# Designing a minibinder against an NlpC/P60 domain-containing protein

The target was an NlpC/P60 domain-containing protein from Bacteroidota.

Target sequence: MEQVTVSARNSKADTRWQKIERLLSNNPEIGNVTVDAISYPATSNGSFDASEVKMQSKYASMLEVIPSALSNLILIESIDEWFGTRYRYGGTTKSGIDCSAFVRAALKSAFGYELPRTAREQYNASRRISATELKEGDLVFFNTTGGVSHVGIYLRNNKFAHSSSSKGVTISDLYESYYMARFIGGGRIAQPHPMAKN

Starting binder sequence: MSVKERVRQMMLRLFRKVRSVAESGVPIGLIVTVYQTEEGIETFMTVLNKNYRVVLHAVFQDDGRTVIRYNGREVSLDEALRRLEELIRQ

Predicted structure:
């Protein structure tokens, strides 16, 4: 039986506001959850991609910037493909990925870079960059287990993406005491393959 | 009440204000993301205007830490609610 009504609970009337209220009212779900209530009409072309708005808002939120400050959406998308993937020492797949494999995969997807496999090799293959000169897409290196042993991708506002041994692929703050104490320096890749010139 | 309950009430106050703005006819959007971490639950609330620009971004943590920014400037919850209410009055 199909009825044109908006009063039936759990019918076709899906109020995103009700879903958000339920989420906030002490209703923990499994894993990470995103819910939105964006119901105003598409503005210019009548085709609105809510998934891109969700992704952009997610990363703007984590980077503590406004969405217009997200300048490299291809890089963000490449990181998002791996987001939440578990850490696995020596891992290279969605079932588990280590720090340098994540950096290698994400920058290959975003910029076409050909990076070596290990954090030390990536350090040796990049130009030294001071913390004050870091730009989106630069590498950040850490001594976690001895020498150059951890690597991430600098984004914005002192945030970087990496495969964390405790959290998997995530965004972390360079100025947290743990990372500050272990920070070795930055690296810039000198490969001439920008994927998004326009 | 508990810290977690106080944080929940803060989030619900913010949510209800944004819903009120939307119900008044102002084109406004809300995105809520809940992250479960080893340190507890982190909740992000992001308010968008009609041009899909963030007008408010808030981070709430189970231990009571909260950061609310309105147009990039850190504000209290009460100030955030007041600025959202101003959108109704145009």
């Amino acid at each position: 039986m199909e009825q044109v009504t908006v009063s039936a609970r759990n019918s076709k009337a899906d109020t995103r506001w009700q879903k958000i209220e339920r989420l906030l009212s002490n209703n923990p779900e499994i894993g990470n959850v995103t819910v939105d209530a964006i119901s105003y009409p598409a503005t210019s072309n009548g085709s609105f991609d809510a998934s891109e708005v969700k992704m952009q808002s997610k990363y703007a939120s984590m980077l503590e910037v406004i969405p217009s400050a997200l300048s490299n959406l291809i890089l963000i998308e490449s990181i998002d493909e791996w987001f939440g993937t578990r850490y696995r020492y020596g891992g290279t797949t969605k079932s588990g990925i280590d720090c340098s494999a994540f950096v290698r995969a994400a920058l290959k997807s975003a910029f076409g870079y050909e990076l070596p496999r290990t954090a030390r090799e990536q350090y040796n293959a990049s130009r030294r960059i001071s913390a004050t000169e870091l730009k989106e897409g630069d590498l950040v290196f850490f001594n976690t287990t001895g020498g150059v042993s951890h690597v991430g991708i600098y984004l914005r506002n002192n945030k970087f993406a990496h495969s964390s041994s405790s959290k998997g692929v995530t965004i972390s703050d360079l100025y947290e005491s743990y990372y500050m104490a272990r920070f070795i320096g930055g690296g810039r890749i000198a490969q001439p393959h920008p994927m998004a010139k326009n | 009440m508990s810290v977690k309950e106080r944080v929940r009430q803060m989030m619900l106050r913010l949510f209800r204000k944004v819903r009120s703005v939307a119900e008044s006819g102002v084109p406004i959007g809300l995105i809520v993301t809940v992250y479960q971490t080893e340190e507890g639950i982190e909740t992000f609330m992001t308010v968008l205007n009609k041009n899909y620009r963030v007008v408010l971004h808030a981070v709430f943590q189970d231990d009571g830490r909260t950061v609310i920014r309105y147009n990039g400037r850190e504000v209290s919850l009460d100030e955030a609610l007041r600025r959202l209410e101003e959108l109704i009055r145009q």

All structures and binding outcomes described here were predicted by computer, not measured.

## Gln61→His

Replacing the binder's Gln61 with histidine left predicted binding unchanged. Neither side chain made lasting contact with the target from this position in the third strand, so the exchange of one polar group for another had little to act on. The starting design remained the parent sequence, the best so far and the basis for the next variant.

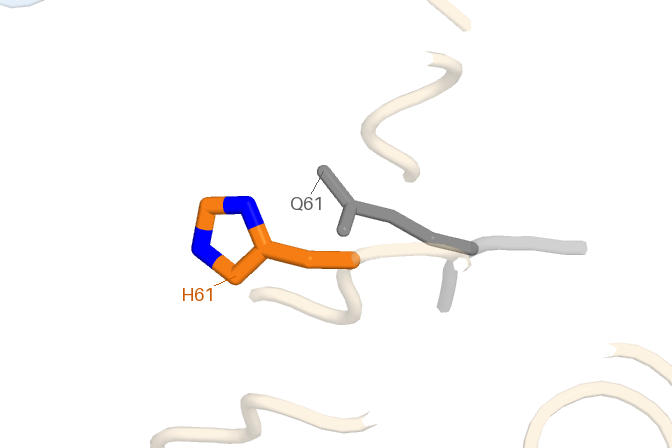
Gln61→His, with no target residue near enough to draw; in the close-ups, the old side chain is gray, the new one orange and target residues blue. Only one of the repeated predictions is pictured each time, with dashes for its possible hydrogen bonds; the text follows the consensus of the predictions, so the two can differ.

## Glu42→Ala

Glu42→Ala, in the second strand, was predicted to be harmless. Neither glutamate nor alanine engaged the target consistently. Elsewhere, binder Thr46 gained a hydrogen bond to target Ser61 and binder Tyr52 settled against target Val53, but these additions brought no net advantage, and the substitution was not kept.

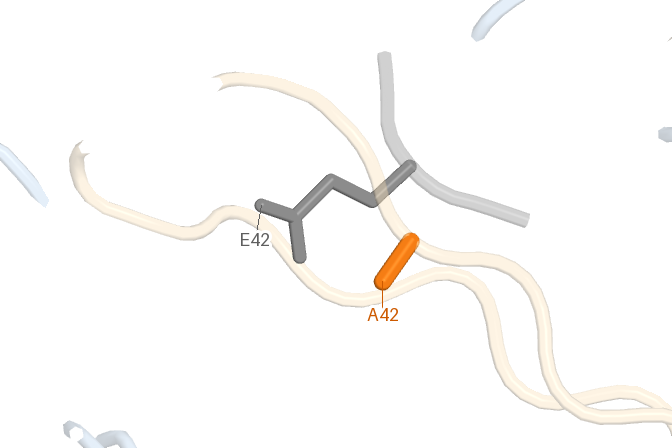
Glu42→Ala, with no target residue close enough to be shown.

## His57→Ala

Predicted binding was also unchanged by His57→Ala. This third-strand histidine had no stable partner on the target, and alanine found none. The ring appeared dispensable in this design, and the parent sequence stayed as it was.

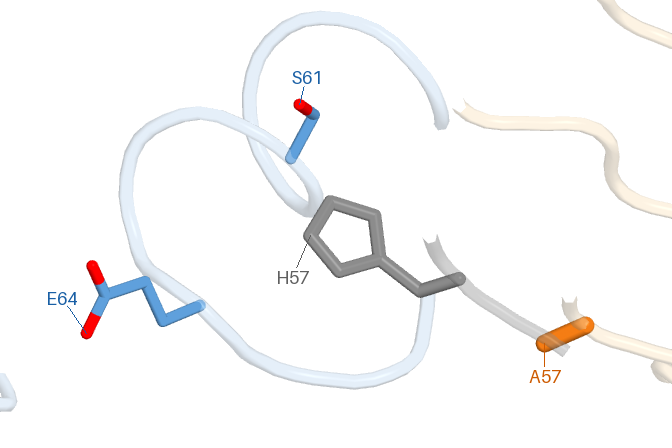
His57→Ala, shown with target Ser61 and Glu64.

## Leu48→Gly

Leu48→Gly reduced predicted binding and was discarded. From the second strand, leucine had only grazed target Ile38, Tyr40 and Val53, yet with glycine the binder could not be placed reliably on the target. Such light contacts hardly explain the loss. Glycine makes a backbone more flexible and generally suits β-strands poorly, so the cost may have been to the binder's own sheet.

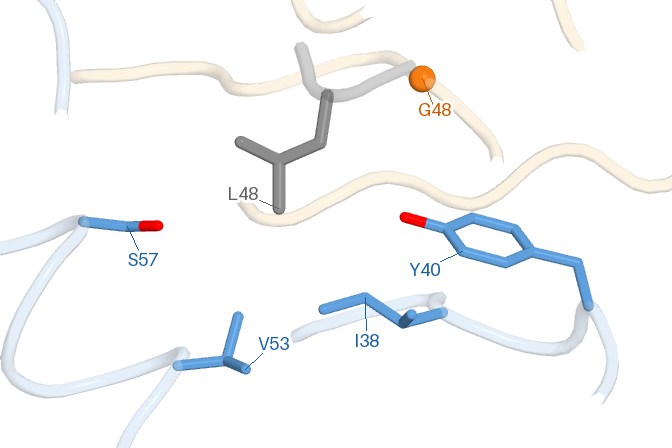
Leu48→Gly overlaid on the parent's pose, with target Ile38, Tyr40, Val53 and Ser57.

## His57→Arg

With His57→Arg, predicted binding stayed about the same. Arginine reached far enough to brush target Pro67, where histidine had made no lasting contact. Since both a small side chain and a long, charged one were tolerated, the position seemed to matter little at this stage. The parent retained histidine.

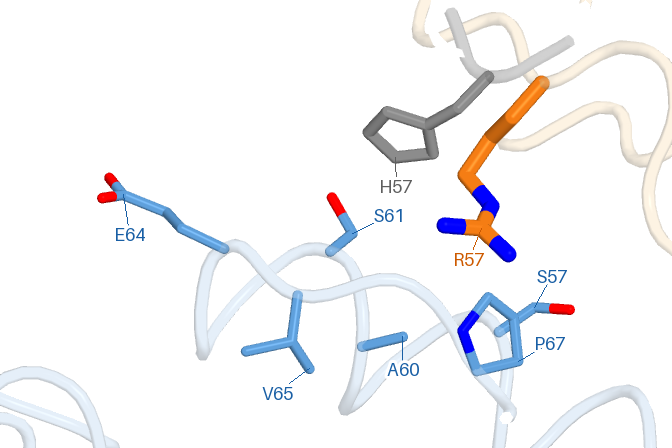
His57→Arg, shown with target Ser57, Ala60, Ser61, Glu64, Val65 and Pro67.

## Gln36→Met

Gln36→Met, in the first strand, made no appreciable difference to predicted binding. The backbone hydrogen bond to target Asn32 survived, as is reasonable for an interaction made through the main chain. Methionine also rested against target Gly31, and binder Arg8 gained a hydrogen bond to target Asn27. These extra contacts did not amount to an improvement, so the variant was set aside.

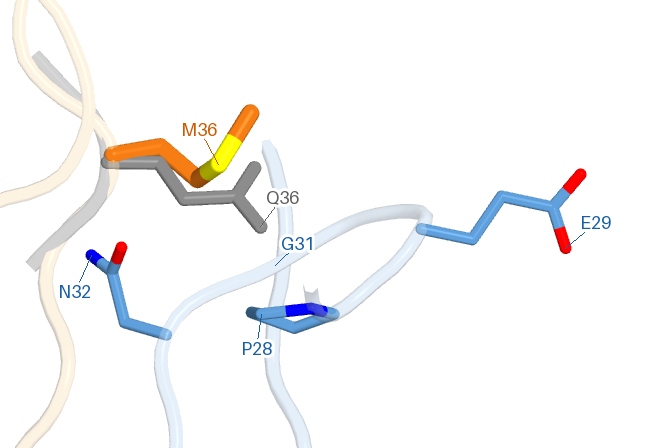
Gln36→Met with the old binder overlaid on the new pose, beside target Pro28, Glu29, Gly31 and Asn32.

## Phe44→Thr

Phe44→Thr was predicted to be harmless. It exchanged a large aromatic ring in the second strand for a small, branched, polar side chain, but neither was in sustained contact with the target. Threonine is also comfortable in β-strands, which may have helped the fold tolerate it. The parent sequence was unaltered.

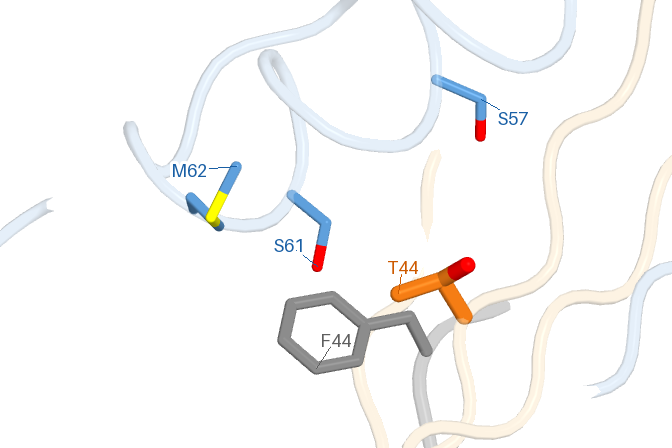
Phe44→Thr, shown with target Ser57, Ser61 and Met62.

## Tyr35→Leu/Glu38→Pro/Lys50→Arg

Together, Tyr35→Leu/Glu38→Pro/Lys50→Arg improved predicted binding, and this variant became the parent sequence. In the first strand, Leu35 lay against target Asn32 as tyrosine had. In the following loop, Pro38 lightly touched target Lys167, whereas glutamate had lacked a regular partner. Arg50, in another loop, kept lysine's glancing contact with target Tyr40 and Thr43.

Binder Arg8 also gained a hydrogen bond to target Asn27, and binder Tyr52 met target Ile38. The Arg8 bond had appeared with Gln36→Met to no benefit, so it was probably insufficient by itself. Because the substitutions arrived together, none could be given the credit.

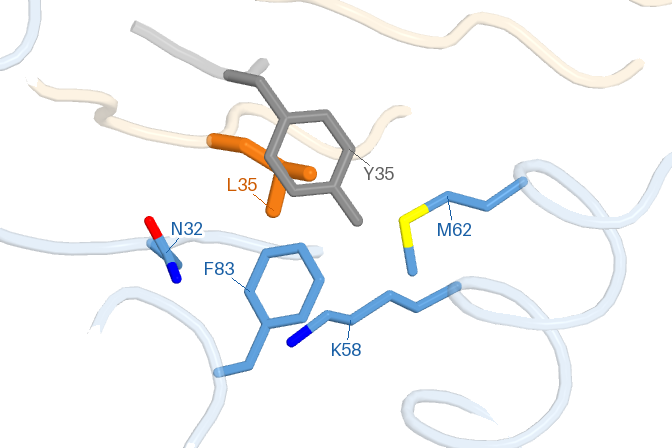
Tyr35→Leu, shown with target Asn32, Lys58, Met62 and Phe83.

## Leu12→Asn

Predicted binding was reduced by Leu12→Asn. Leucine, in the binder's first helix, had made a hydrophobic contact with Leu24 in a target helix; with asparagine, no dependable binding arrangement emerged. A polar amide is a poor partner for leucine, and asparagine also favors helices less, so either effect could have contributed. Leu12 was retained.

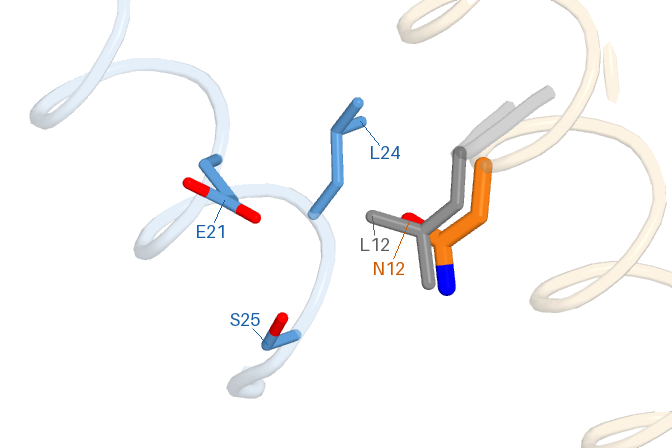
Leu12→Asn, shown with target Glu21, Leu24 and Ser25.

## Asn51→Phe

Asn51→Phe was predicted to be very harmful and was dropped. This loop asparagine had only skimmed target Thr43, but the phenylalanine variant had no well-defined position on the target. The lost contact seems too small to account for that. Asparagine can adopt turn conformations that are difficult for phenylalanine, so a distorted loop is one possible explanation.

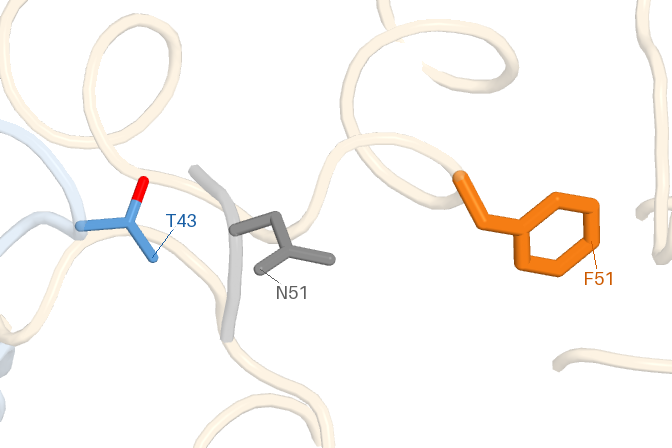
Asn51→Phe overlaid on the parent's pose, with target Thr43.

## Ile41→Gly

Ile41→Gly improved predicted binding and was carried forward into the parent sequence. Isoleucine, in the second strand, had leaned on target Pro28, while glycine made no persistent contact. Binder Gln36 now lay against target Pro28 and Glu29 and formed a backbone-to-backbone hydrogen bond with Gly31. It gave up its earlier packing against Gly31 and its hydrogen bond to Asn32, and binder Leu35 also left Asn32.

Removing the bulky side chain may have let this target loop settle alongside the binder's first strand. On that reading, a residue that touched the target had been obstructing a better backbone pairing.

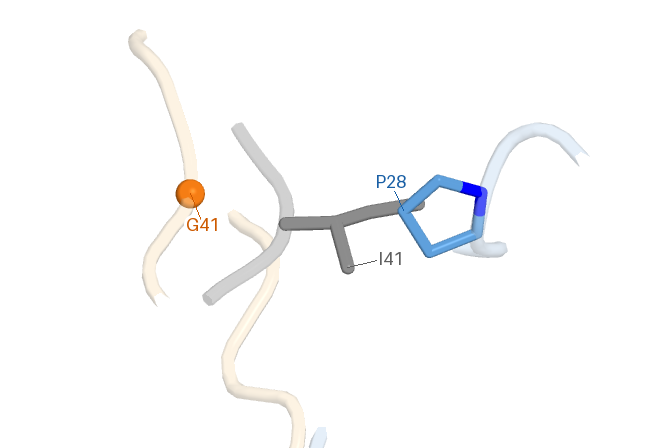
Ile41→Gly, shown with target Pro28.

## Gly29→Ser

Gly29→Ser sharply reduced predicted binding. Glycine, in the first strand, had been in faint contact with target Ala37, Ile38 and Tyr40. Serine pressed against Ile38, and the binder shifted on the target. Binder Arg16 gained a salt bridge to target Glu21, but binder Met11, Ile31 and Thr37 lost their contacts with target Leu24, Asp36 and Lys167, respectively.

There was probably too little room here for even a small side chain, or the backbone needed glycine's freedom. The parent kept Gly29.

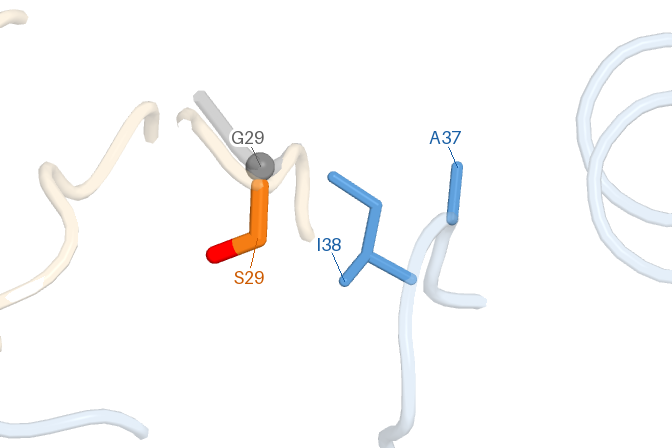
Gly29→Ser with the old binder overlaid on the new pose, beside target Ala37 and Ile38.

## Lys4→Arg

Lys4→Arg left predicted binding unchanged. Both long, positively charged side chains made only marginal contact with target Asn27 from the first helix. This conservative exchange at the edge of the interface was not adopted.

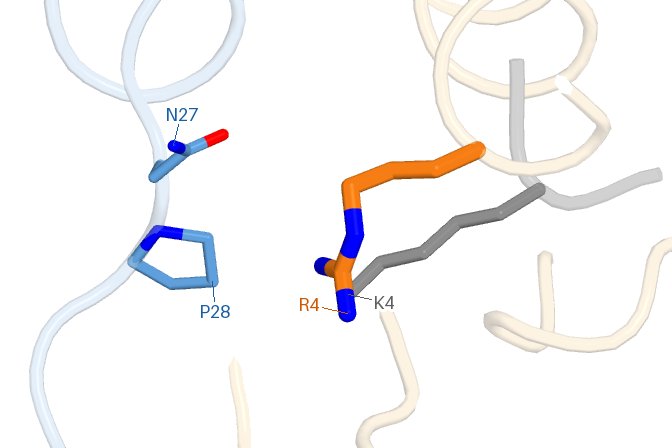
Lys4→Arg, shown with target Asn27 and Pro28.

## Glu42→Phe

A large fall in predicted binding followed Glu42→Phe. In the current parent, this second-strand glutamate rested against target Lys167; with phenylalanine, the placement of the binder became uncertain. The ring may have been too bulky for the site, and it removed a negative charge near the lysine.

Alanine had been tolerated here, though in the starting design, where Glu42 was not yet engaged. The results therefore argued against a large aromatic group without showing that the charge was essential. Glutamate stayed.

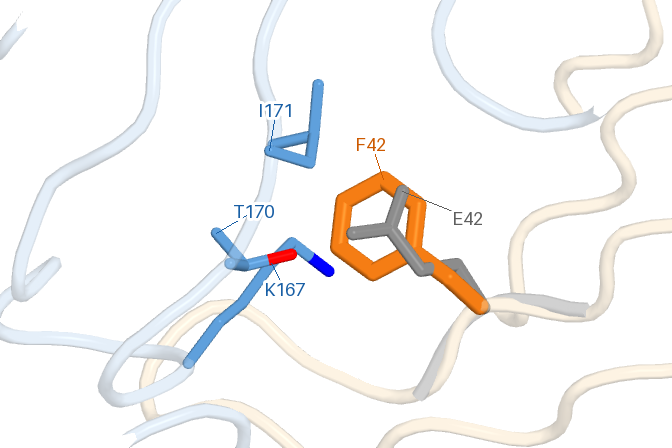
Glu42→Phe overlaid on the parent's pose, with target Lys167, Thr170 and Ile171.

## Phe15→Lys

Phe15→Lys was predicted to be strongly harmful. From the first helix, phenylalanine had covered target Trp17, Ile20, Glu21 and Leu24. Lysine kept only the Leu24 contact, and the binder took up a different orientation. A flexible, charged chain apparently could not replace a broad nonpolar ring on this largely hydrophobic helix face, even with Glu21 available as a charge partner. The variant was rejected.

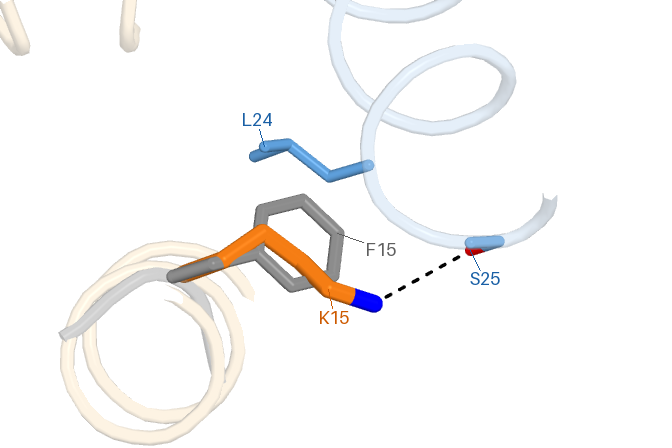
Phe15→Lys with the old binder overlaid on the new pose, beside target Leu24 and Ser25.

## Pro38→Ala

Predicted binding was essentially unchanged with Pro38→Ala. The loop proline had by now come to rest on target Ile30, which the smaller alanine only brushed. Binder Leu35 regained contact with target Asn32, while binder Arg69 lost a salt bridge to target Glu64. Proline's rigid ring thus seemed unnecessary in this background, although it remained in the parent sequence.

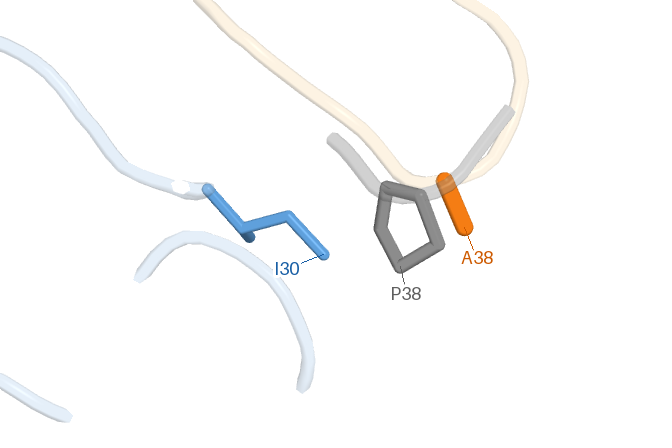
Pro38→Ala with the old binder overlaid on the new pose, beside target Ile30.

## Leu30→Met

Leu30→Met greatly improved predicted binding, and the variant became the parent sequence. Methionine preserved this first-strand position's contact with target Trp17 and its backbone hydrogen bond with target Ala37, but lost leucine's contact with Ile20.

Binder Arg16 gained a salt bridge to target Glu21, and binder Thr33 and Thr37 came against target Phe83 and Arg86, respectively. Meanwhile, binder Thr46 and His57 lost hydrogen bonds to target Ser61, and binder Tyr52 left target Val53. Methionine is unbranched and flexible, and its sulfur interacts well with aromatic rings, so it may have fitted Trp17 in a way that let the wider interface settle. The contacts alone did not explain the size of the gain.

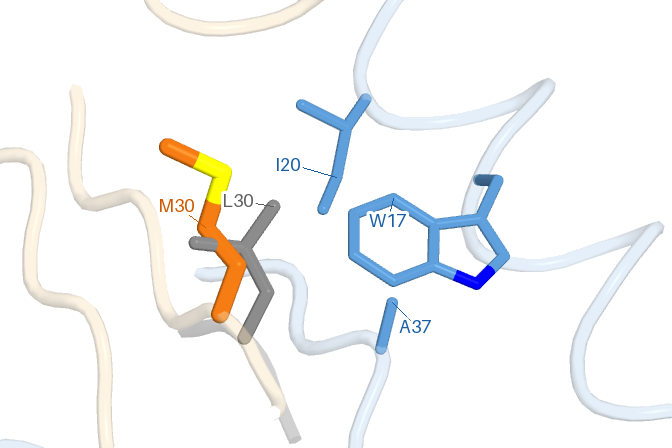
Leu30→Met, shown with target Trp17, Ile20 and Ala37.

## Phe15→His/Ile31→Leu/Tyr52→Gln

The combination Phe15→His/Ile31→Leu/Tyr52→Gln reduced predicted binding substantially and was not kept. In the first helix, His15 retained phenylalanine's neighbors and added hydrogen bonds to target Glu21 and the backbone of Trp17. In the first strand, Leu31 kept target Asp36 and reached Lys54, but lost Ile38, Ser57 and Ser61. In the loop, Gln52 met target Phe48 in place of Tyr40 and Pro67.

Binder Phe44 and His57 gained packing against target Ser61. However, binder Arg19 lost its salt bridge to target Glu21, and binder Thr33 and Leu35 parted from target Phe83 and Thr170, respectively. Making two aromatic positions more polar while removing a β-branched strand residue could have cost more than the new hydrogen bonds supplied, but no single substitution could be blamed.

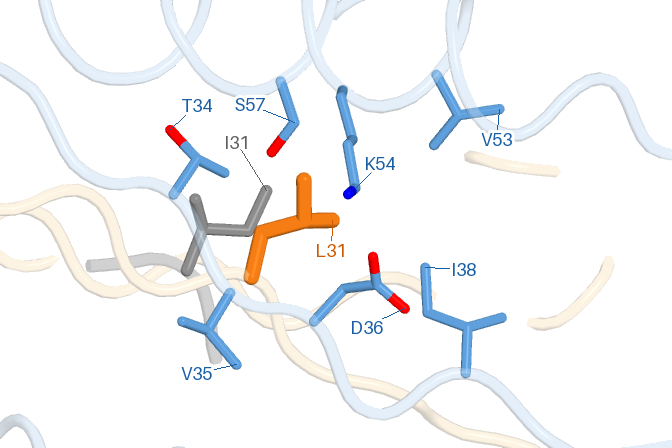
Ile31→Leu, shown with target Thr34, Val35, Asp36, Ile38, Val53, Lys54 and Ser57.

## The resulting design

The best design overall was the Leu30→Met variant, carrying Leu30→Met/Tyr35→Leu/Glu38→Pro/Ile41→Gly/Lys50→Arg relative to the start. Its predicted binding was much improved, and its interface was modelled with confidence.

Final binder sequence: MSVKERVRQMMLRLFRKVRSVAESGVPIGMIVTVLQTPEGGETFMTVLNRNYRVVLHAVFQDDGRTVIRYNGREVSLDEALRRLEELIRQ

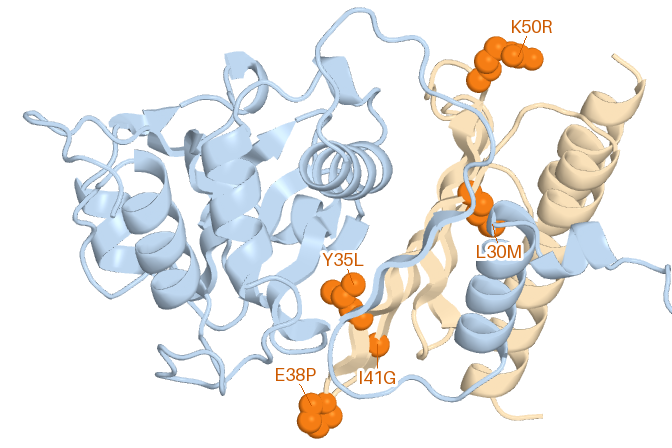
The whole final complex, with the target pale blue, the binder pale orange and side chains that differ from the start as orange spheres.

## What the predictions favored

The predictions favored hydrophobic cover for the target helix bearing Trp17, Ile20 and Leu24. The binder supplied it with a nonpolar ring at Phe15 and a flexible side chain at Met30, supported by Met11, Leu12, Val18 and Ala22. Beside this patch, binder Arg16 and Arg19 formed salt bridges with target Glu21.

They also favored an extended pairing of backbones, in which binder Met30, Val32, Val34 and Gln36 hydrogen-bonded to target Ala37, Val35, Val33 and Gly31, respectively. Glycine was preferred to serine at binder position 29 and to isoleucine at 41, probably because it left room at either end of this pairing.

The substitutions to avoid were asparagine at binder position 12, lysine at 15, phenylalanine at 42 or 51, and glycine at 48. Positions 4, 38, 44, 57 and 61 tolerated the changes tried, although 44, 57 and 61 were varied on their own only before they joined the interface. Extra contacts alone were an unreliable guide: the predictions favored side chains that fitted the hydrophobic helix face and allowed the strands to pair.